The site on the FeoA family protein from Massilicoli timonensis posed a problem of mixed chemistry. A binder had to cover exposed hydrophobic side chains on the target's strands, satisfy the backbone polar groups it buried in doing so, and accommodate the polar and charged residues of the neighbouring helices and loops. The binder studied here was a nanobody of 116 residues.

Target sequence: MRADELASGACAKIAKIDVPAKLHDHFFHQGIYAGAKICFLRCAPLHDPLLFEIEGIFFAIRRKDAHQILLKE

Starting nanobody: QVQLQESGGGLVQPGGSLRLSCAASGDTSNILLAGWYRQSPGKQRELVATIVVDGGNGHVYSVKGRFTISRENAKNAWYLQMNSLKPEDTGVYYCHASLSGSGNSWGQGTQVTVSS

Here is the predicted structure of the unmutated complex.
């Protein structure tokens, strides 16, 4: 399951970020990393971006980018 | 890359008001969400207010009742109006931006002290 597939109000743990390995440190520094708890809050009025909370911080993430975030079941 | 700079912090008496400003510079076209967090002594950093910035419009998604977030589109700036301040509002206030494809950016913080 991917982050853009979460139901409104649902939370899961990040399994991995499906990007080239050289980009993993960038995501980690920004607070998006394997093991972090991610919750989908809602979409913006125009249905993109999606609003998430990751470990207490709010992120607005485009659907295409959220699709790169794999979730644990 | 986006750089954020806060201003407007300071010492104020209980019941007073402050207006915090955040100026954004650099590649600001990728900002999708702007907000304010605070960290009080002995506590974890907490959200104060946030606004989703999409296509030049802003939509408020979280606001503390005495505090109002606003955005100035032409200057890539946003503001936190804090009214009826109380001693528990004391802390370091950080502006925050969430960026398309880049995660987020933080300011250095501005001290707000509410004391008699």
């Amino acid at each position: 399951m991917r982050a853009d597939e979460l139901a409104s109000g649902a939370c899961a743990k990040i399994a991995k970020i499906d990007v080239p390995a050289k980009l993993h440190d960038h995501f980690f520094h920004q607070g998006i990393y394997a093991g972090a708890k991610i919750c989908f809050l809602r979409c913006a009025p125009l249905h993109d971006p999606l609003l998430f909370e990751i470990e207490g911080i709010f992120f607005a993430i485009r659907r295409k980018d959220a699709h790169q975030i794999l979730l644990k079941e | 890359q986006v750089q954020l700079q806060e201003s407007g912090g300071g010492l104020v008496q209980p019941g007073g008001s402050l207006r915090l400003s955040c100026a954004a510079s650099g590649d600001t076209s990728n900002i999708l969400l702007a907000g304010w967090y605070r960290q009080s002594p002995g506590k974890q950093r907490e959200l104060v207010a946030t606004i989703v910035v999409d296509g030049g419009n802003g939509h408020v998604y979280s606001v503390k009742g005495r505090f109002t977030i606003s955005r100035e589109n032409a200057k890539n700036a946003w503001y936190l109006q804090m009214n009826s301040l109380k001693p528990e509002d004391t802390g370091v206030y950080y502006c925050h931006a969430s960026l398309s494809g880049s995660g987020n950016s933080w300011g250095q913080g501005t001290q707000v002290t509410v004391s008699s």

All structures were computed, and every effect on binding was a prediction drawn from them rather than a measurement. Residues were numbered sequentially along each chain, not by an antibody scheme.

Initially, the nanobody's Leu33, Tyr37, Leu47, Thr50, Ser98 and Trp106 covered the target strand from Ile57 to Ala60, while CDR3 reached the target's helical Gln30. Each candidate was made from, and compared with, the best design so far, termed the template.

## Candidate 1: His96 to Trp

His96 in CDR3, which grazed target Ile57 and Phe58, was replaced by Trp. Predicted engagement was reduced relative to the template. No reliable pose emerged, although the indole may have been too large for the space beside the strand.

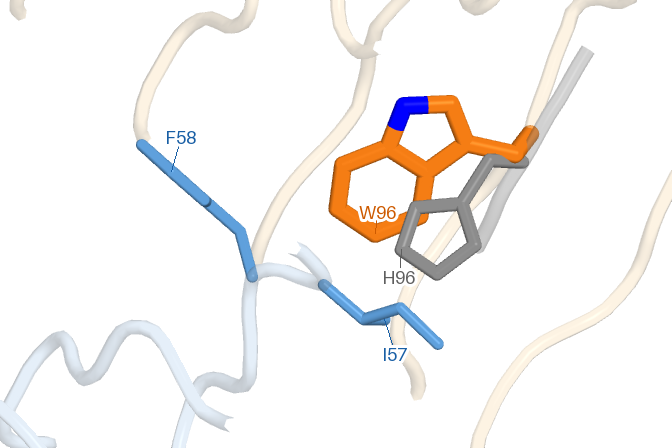
His96 to Trp beside target Ile57 and Phe58, with the old side chain gray, the new one orange and target residues blue. Here and below, any dashes link polar atoms that lie close in one sampled model; the text goes by what most predictions agree on, which may be fewer bonds.

## Candidate 2: His59 to Tyr, Ser98 to Ala

His59 in CDR2 rested on target Pro45, while Ser98 in CDR3 lay against target Phe59 and hydrogen-bonded to the Ala60 backbone. The double variant was predicted to bind worse and could not be placed with confidence. Loss of the serine hydroxyl was a plausible cause, but the pair did not isolate it.

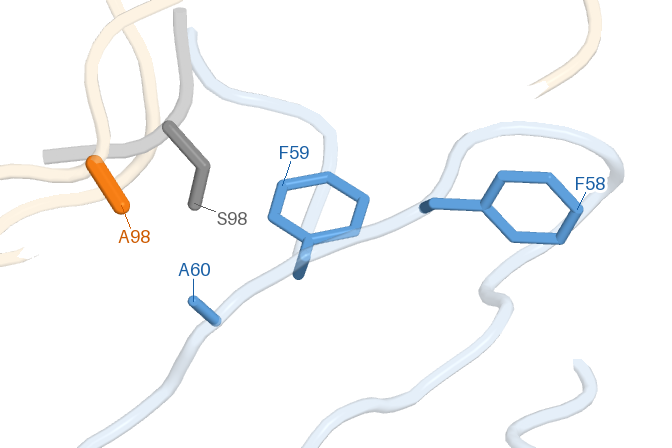
Ser98 to Ala beside target Phe58, Phe59 and Ala60.

## Candidate 3: Leu32 to Phe, Ser100 to Ile

Leu32 in CDR1 contacted target Pro49, Ala60 and Arg62, and Ser100 in CDR3 skirted target Arg62 and Asp65. The replacements brought no appreciable change in modelled binding and were not kept. Phe32 exchanged target Arg62 for Ala44, and Ile100 met Arg62. Any gain was perhaps offset as binder Ser98 left target Phe59 and binder Asn104 lost its bond to the Gln30 backbone.

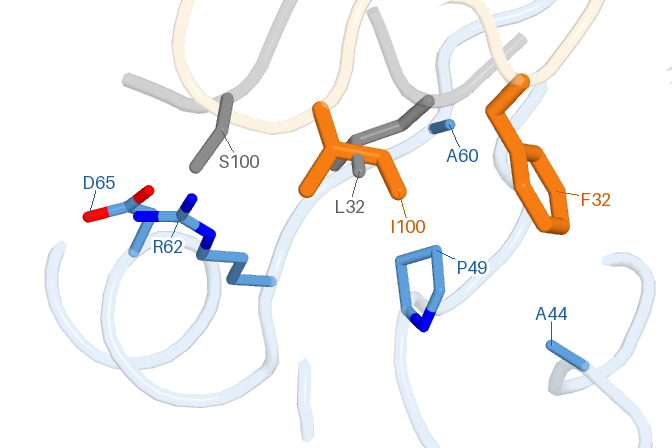
Leu32 to Phe and Ser100 to Ile among target Ala44, Pro49, Ala60, Arg62 and Asp65.

## Candidate 4: Val52 to Ala, His96 to Val

Val52 in CDR2 only just reached target Ala44, and His96 was similarly marginal against target Ile57 and Phe58. Against the template, the pair was expected to lose heavily. No dependable pose was available to apportion the loss between the two smaller side chains.

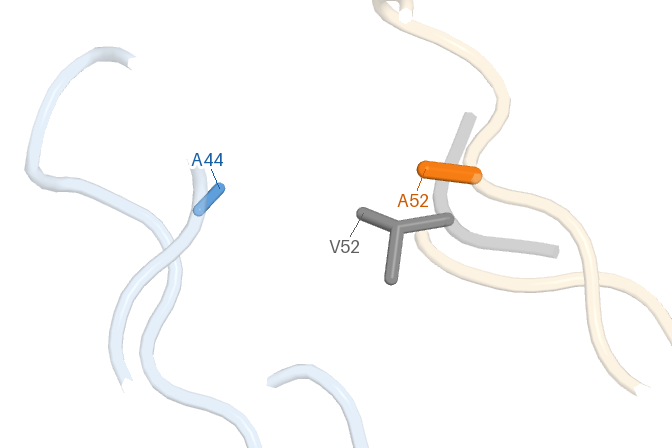
Val52 to Ala near target Ala44, with the variant laid onto the template's pose.

## Candidate 5: Leu32 to Gly

This replacement removed the side chain lying against target Pro49, Ala60 and Arg62. The computed interaction was essentially unaffected, and the template stood. Gly32 merely brushed Ala60, but neighbouring Leu33 picked up target Leu51 and Phe59, possibly compensating.

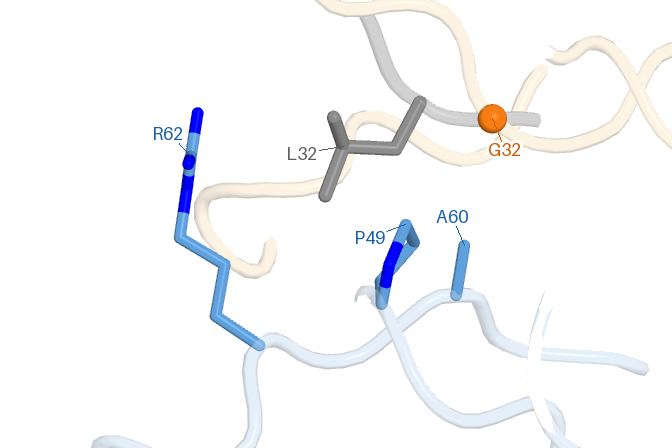
Leu32 to Gly beside target Pro49, Ala60 and Arg62.

## Candidate 6: Leu33 to Tyr

Leu33 in CDR1 sat against target Phe58 and Ala60. The Tyr variant showed much poorer predicted binding and had no credible pose. A long, rigid ring with a polar tip probably fitted badly against this hydrophobic patch.

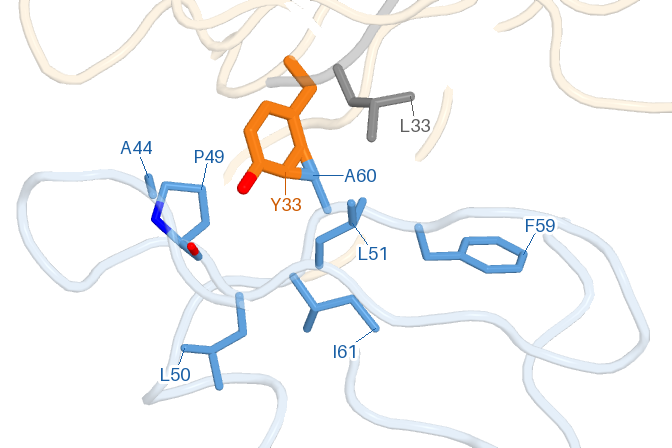
Leu33 to Tyr among target residues including Pro49, Leu51, Phe59 and Ala60.

## Candidate 7: Asp54 to Tyr, Ser98 to Arg

Asp54 in CDR2 lay at the fringe of target Ala44, Leu46 and Asp48, while Ser98 held target Phe59 and the Ala60 backbone. Modelled engagement fell sharply, and the pose became uncertain. Arginine may have crowded the strand, though a contribution from Tyr54 could not be excluded.

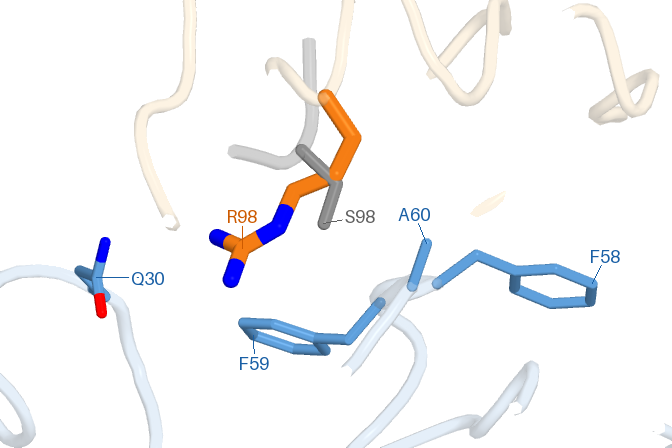
Ser98 to Arg beside target Gln30, Phe58, Phe59 and Ala60.

## Candidate 8: Gly103 to Arg

Gly103 in CDR3 made only glancing contact with target Gln30 and Phe59. The Arg variant was predicted to bind better and became the template. Arg103 lay against target His26 and Gln30, suggesting that its long side chain covered polar helical surface beyond the reach of glycine. Elsewhere, binder Leu33 traded target Ala60 for Phe59, and binder Tyr61 traded Leu51 for Phe58.

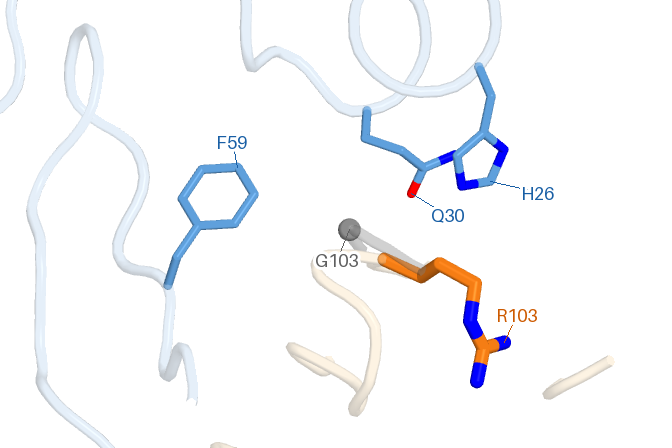
Gly103 to Arg beside target His26, Gln30 and Phe59.

## Candidate 9: His96 to Lys

His96, still in faint contact with target Ile57 and Phe58, was changed to Lys. The prediction was a far worse binder, with no settled pose. Placing a charge beside these hydrophobic residues may have carried a desolvation cost.

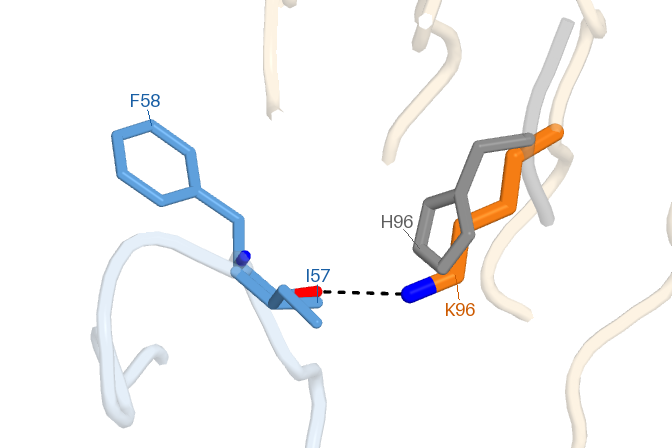
His96 to Lys beside target Ile57 and Phe58.

## Candidate 10: Asn104 to Gln

Asn104 in CDR3 touched target Phe59 and hydrogen-bonded with target Gln30, using its own backbone and that of Gln30. Glutamine came out ahead of the template in predicted binding and was carried forward. The contacts were unchanged and so did not explain the gain, although the extra methylene might have eased their geometry.

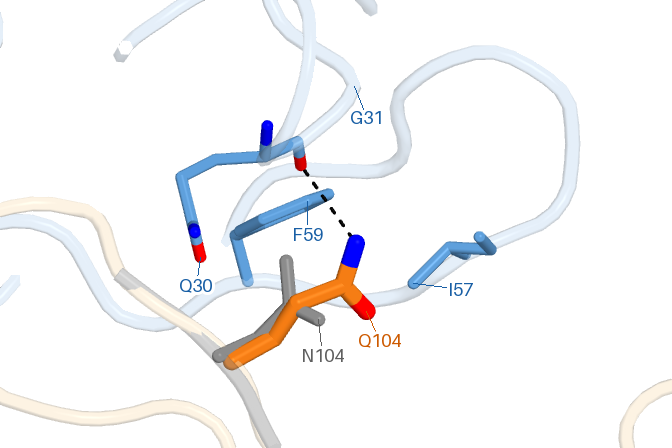
Asn104 to Gln among target Gln30, Gly31, Ile57 and Phe59.

## Candidate 11: Ser98 to Thr

Threonine added a methyl group to the residue engaging target Phe59 and the Ala60 backbone. The modelled interaction suffered severely, and no trustworthy pose remained. Because the hydroxyl was retained, the result suggested a space too tight for branching.

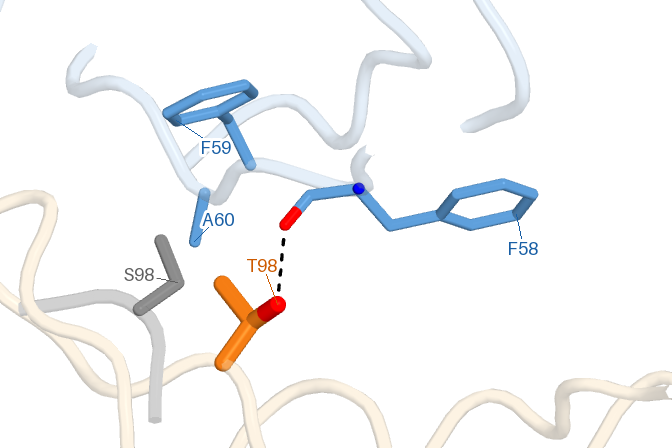
Ser98 to Thr beside target Phe58, Phe59 and Ala60.

## Candidate 12: Ser98 to Gly

Glycine removed the same side chain from target Phe59 and Ala60. This variant showed far poorer computed binding. Gly98 kept no consistent contact with the target, and binder Arg103 lost target His26, implying that the serine also helped position the rest of CDR3.

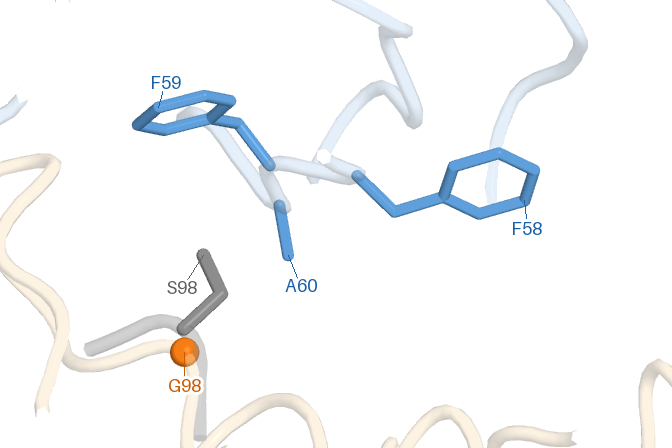
Ser98 to Gly beside target Phe58, Phe59 and Ala60.

## Candidate 13: Leu33 to Ser, Arg103 to Tyr

In the template, Leu33 covered target Leu51, Phe58 and Phe59, and Arg103 met target His26 and Gln30. Predicted engagement was greatly reduced. Tyr103 kept both partners and added a hydrogen bond to His26, whereas Ser33 scarcely reached target Phe58 and Ala60. Lost hydrophobic packing was therefore the likelier cause, although neither replacement was tested alone.

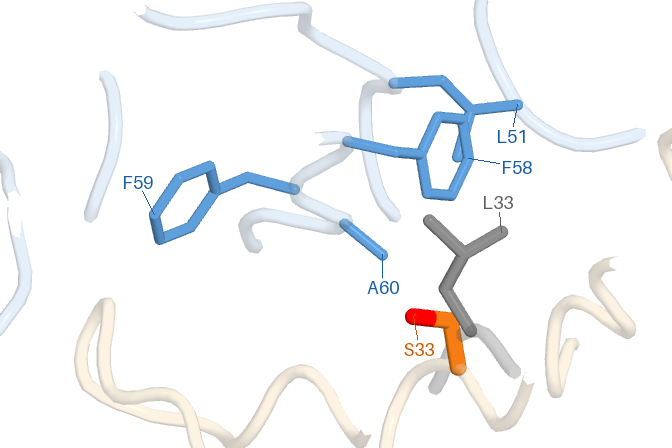
Leu33 to Ser beside target Leu51, Phe58, Phe59 and Ala60.

## Candidate 14: Gly101 to Pro

Gly101 in CDR3 lightly touched target His26 and Asp65. The Pro variant was expected to bind much worse. Pro101 gained contacts with target Phe27, Ile61 and Asp65, but binder Ser98 lost both Phe59 and its bond to Ala60, and binder Thr50 left target Phe58. Proline apparently reshaped the loop at the expense of its hold on the strand.

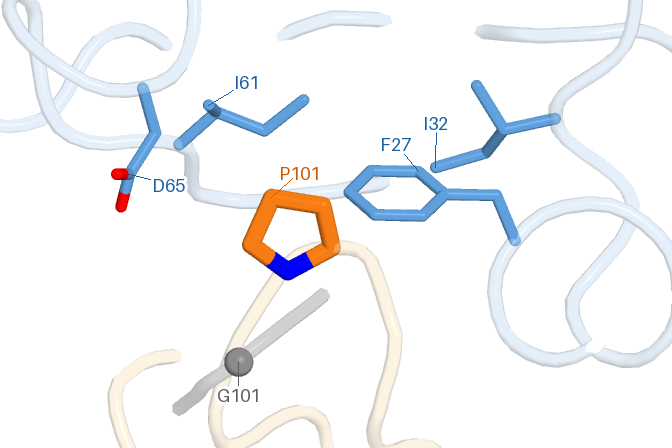
Gly101 to Pro among target Phe27, Ile32, Ile61 and Asp65, with the template laid onto the new pose.

## Candidate 15: His96 to Phe

Phenylalanine replaced the imidazole at the margin of target Ile57 and Phe58. This gave a much worse predicted binder without a well-defined pose. Since aromatic and charged replacements had both fared badly, histidine's compact, polar ring may have served a structural role that its sparse target contacts did not reveal.

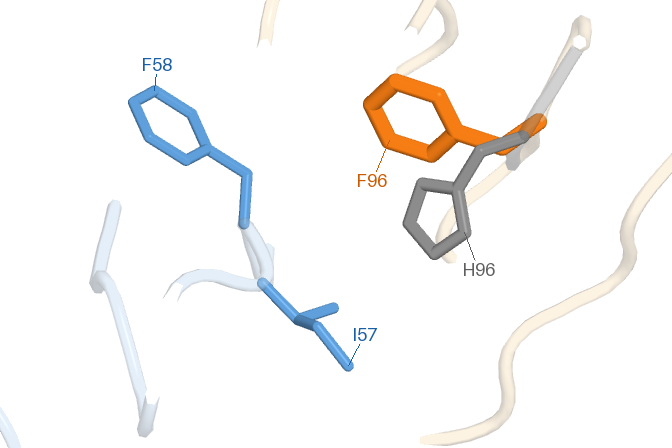
His96 to Phe beside target Ile57 and Phe58.

## Candidate 16: His59 to Tyr

His59, resting on target Pro45, was now replaced alone. The variant roughly tied with the template in predicted binding and was not adopted. Tyr59 kept the contact, so either ring seemed adequate against proline. This pointed to Ser98 to Ala as the liability in candidate 2, although the template had since changed.

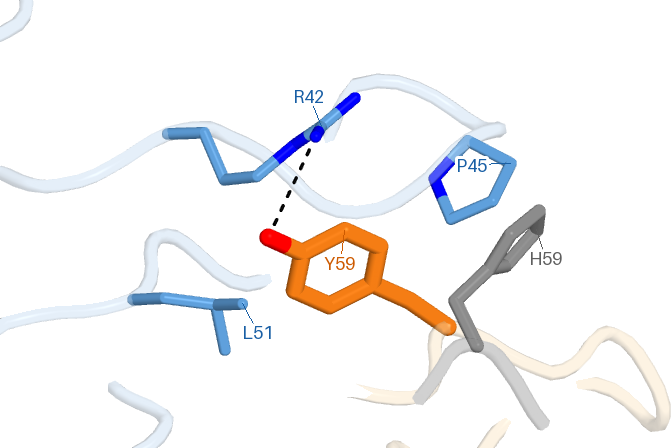
His59 to Tyr beside target Arg42, Pro45 and Leu51.

## Candidate 17: Val52 to Leu, Asp54 to Ala

Both CDR2 residues grazed target Ala44, and Asp54 also approached Pro45. The computed interaction benefited, and both replacements entered the template. Leu52 packed against Ala44, Ala54 remained peripheral, and binder Gly55 formed a backbone-to-backbone hydrogen bond with target Leu46. Longer hydrophobic reach, removal of a charge, or both may have let the loops settle together.

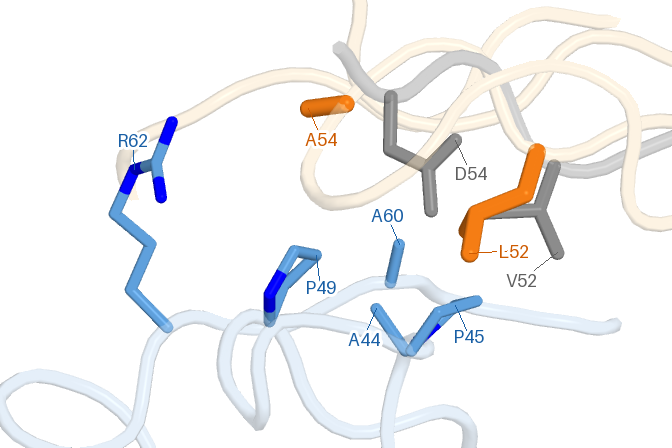
Val52 to Leu and Asp54 to Ala among target Ala44, Pro45, Pro49, Ala60 and Arg62.

## Candidate 18: Gly56 to Ser, Gln104 to Ile

Gly56 in CDR2 skimmed target Pro45 and Leu46, while Gln104 bonded to target Gln30 and touched Phe59. The variant showed markedly poorer predicted binding and could not be reliably positioned. Isoleucine lacked the hydrogen-bonding amide and serine may have strained the CDR2 loop, but their effects were inseparable.

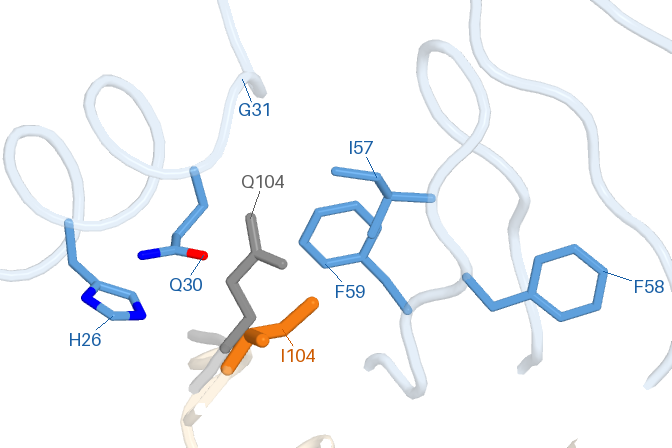
Gln104 to Ile among target residues including His26, Gln30, Ile57 and Phe59.

## Candidate 19: Ser98 to Asn, Arg103 to His

Ser98 engaged target Phe59 and Ala60, and Arg103 spanned target His26 and Gln30. Modelled engagement dropped far below that of the template. Asn98 preserved the serine's contacts, but His103 reached only His26. Binder Leu32 also left target Arg62, and binder Gly55 lost its bond to Leu46, suggesting that one or both replacements had shifted the nanobody.

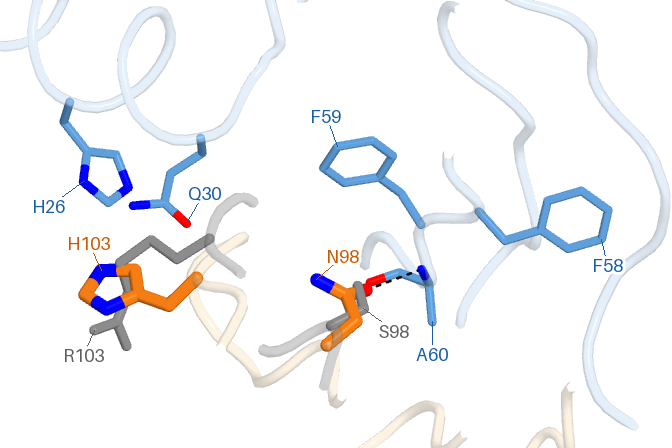
Ser98 to Asn and Arg103 to His among target His26, Gln30, Phe58, Phe59 and Ala60.

## The resulting design

Candidate 17 was the best overall, carrying Val52 to Leu, Asp54 to Ala, Gly103 to Arg and Asn104 to Gln. It was predicted to bind far better than the starting nanobody, through a confidently modelled interface.

Final sequence: QVQLQESGGGLVQPGGSLRLSCAASGDTSNILLAGWYRQSPGKQRELVATILVAGGNGHVYSVKGRFTISRENAKNAWYLQMNSLKPEDTGVYYCHASLSGSRQSWGQGTQVTVSS

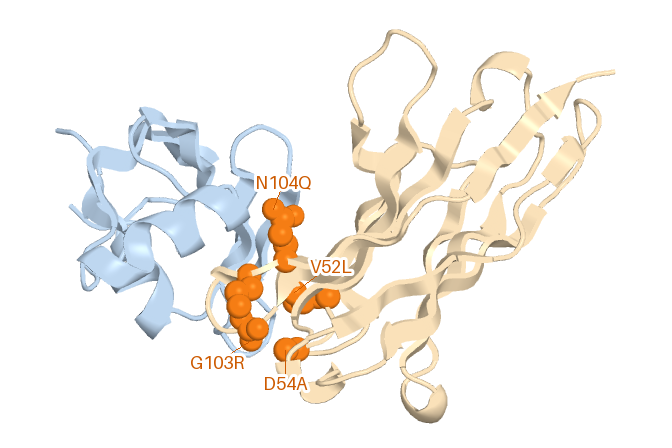
The final complex, with the target pale blue, the nanobody pale orange and the side chains differing from the start as orange spheres.

The predictions favoured a binder that preserved its hold on the target strand from Ile57 to Ala60. That meant a small, unbranched hydrogen-bonding side chain at binder position 98, where only serine served, an aliphatic leucine at 33 and histidine at 96. Binder Tyr37, Leu47, Thr50, Tyr61 and Trp106 completed this surface but were never varied.

The predicted gains lay around that core: a long arginine at 103 and a glutamine amide at 104 facing the target helix, and Leu52 together with Ala54 facing the target loop around Ala44. Binder positions 32 and 59 appeared tolerant. The models disfavoured large rings or lysine at 96, tyrosine at 33 and proline at 101, where new contacts did not make up for a loosened hold on the strand.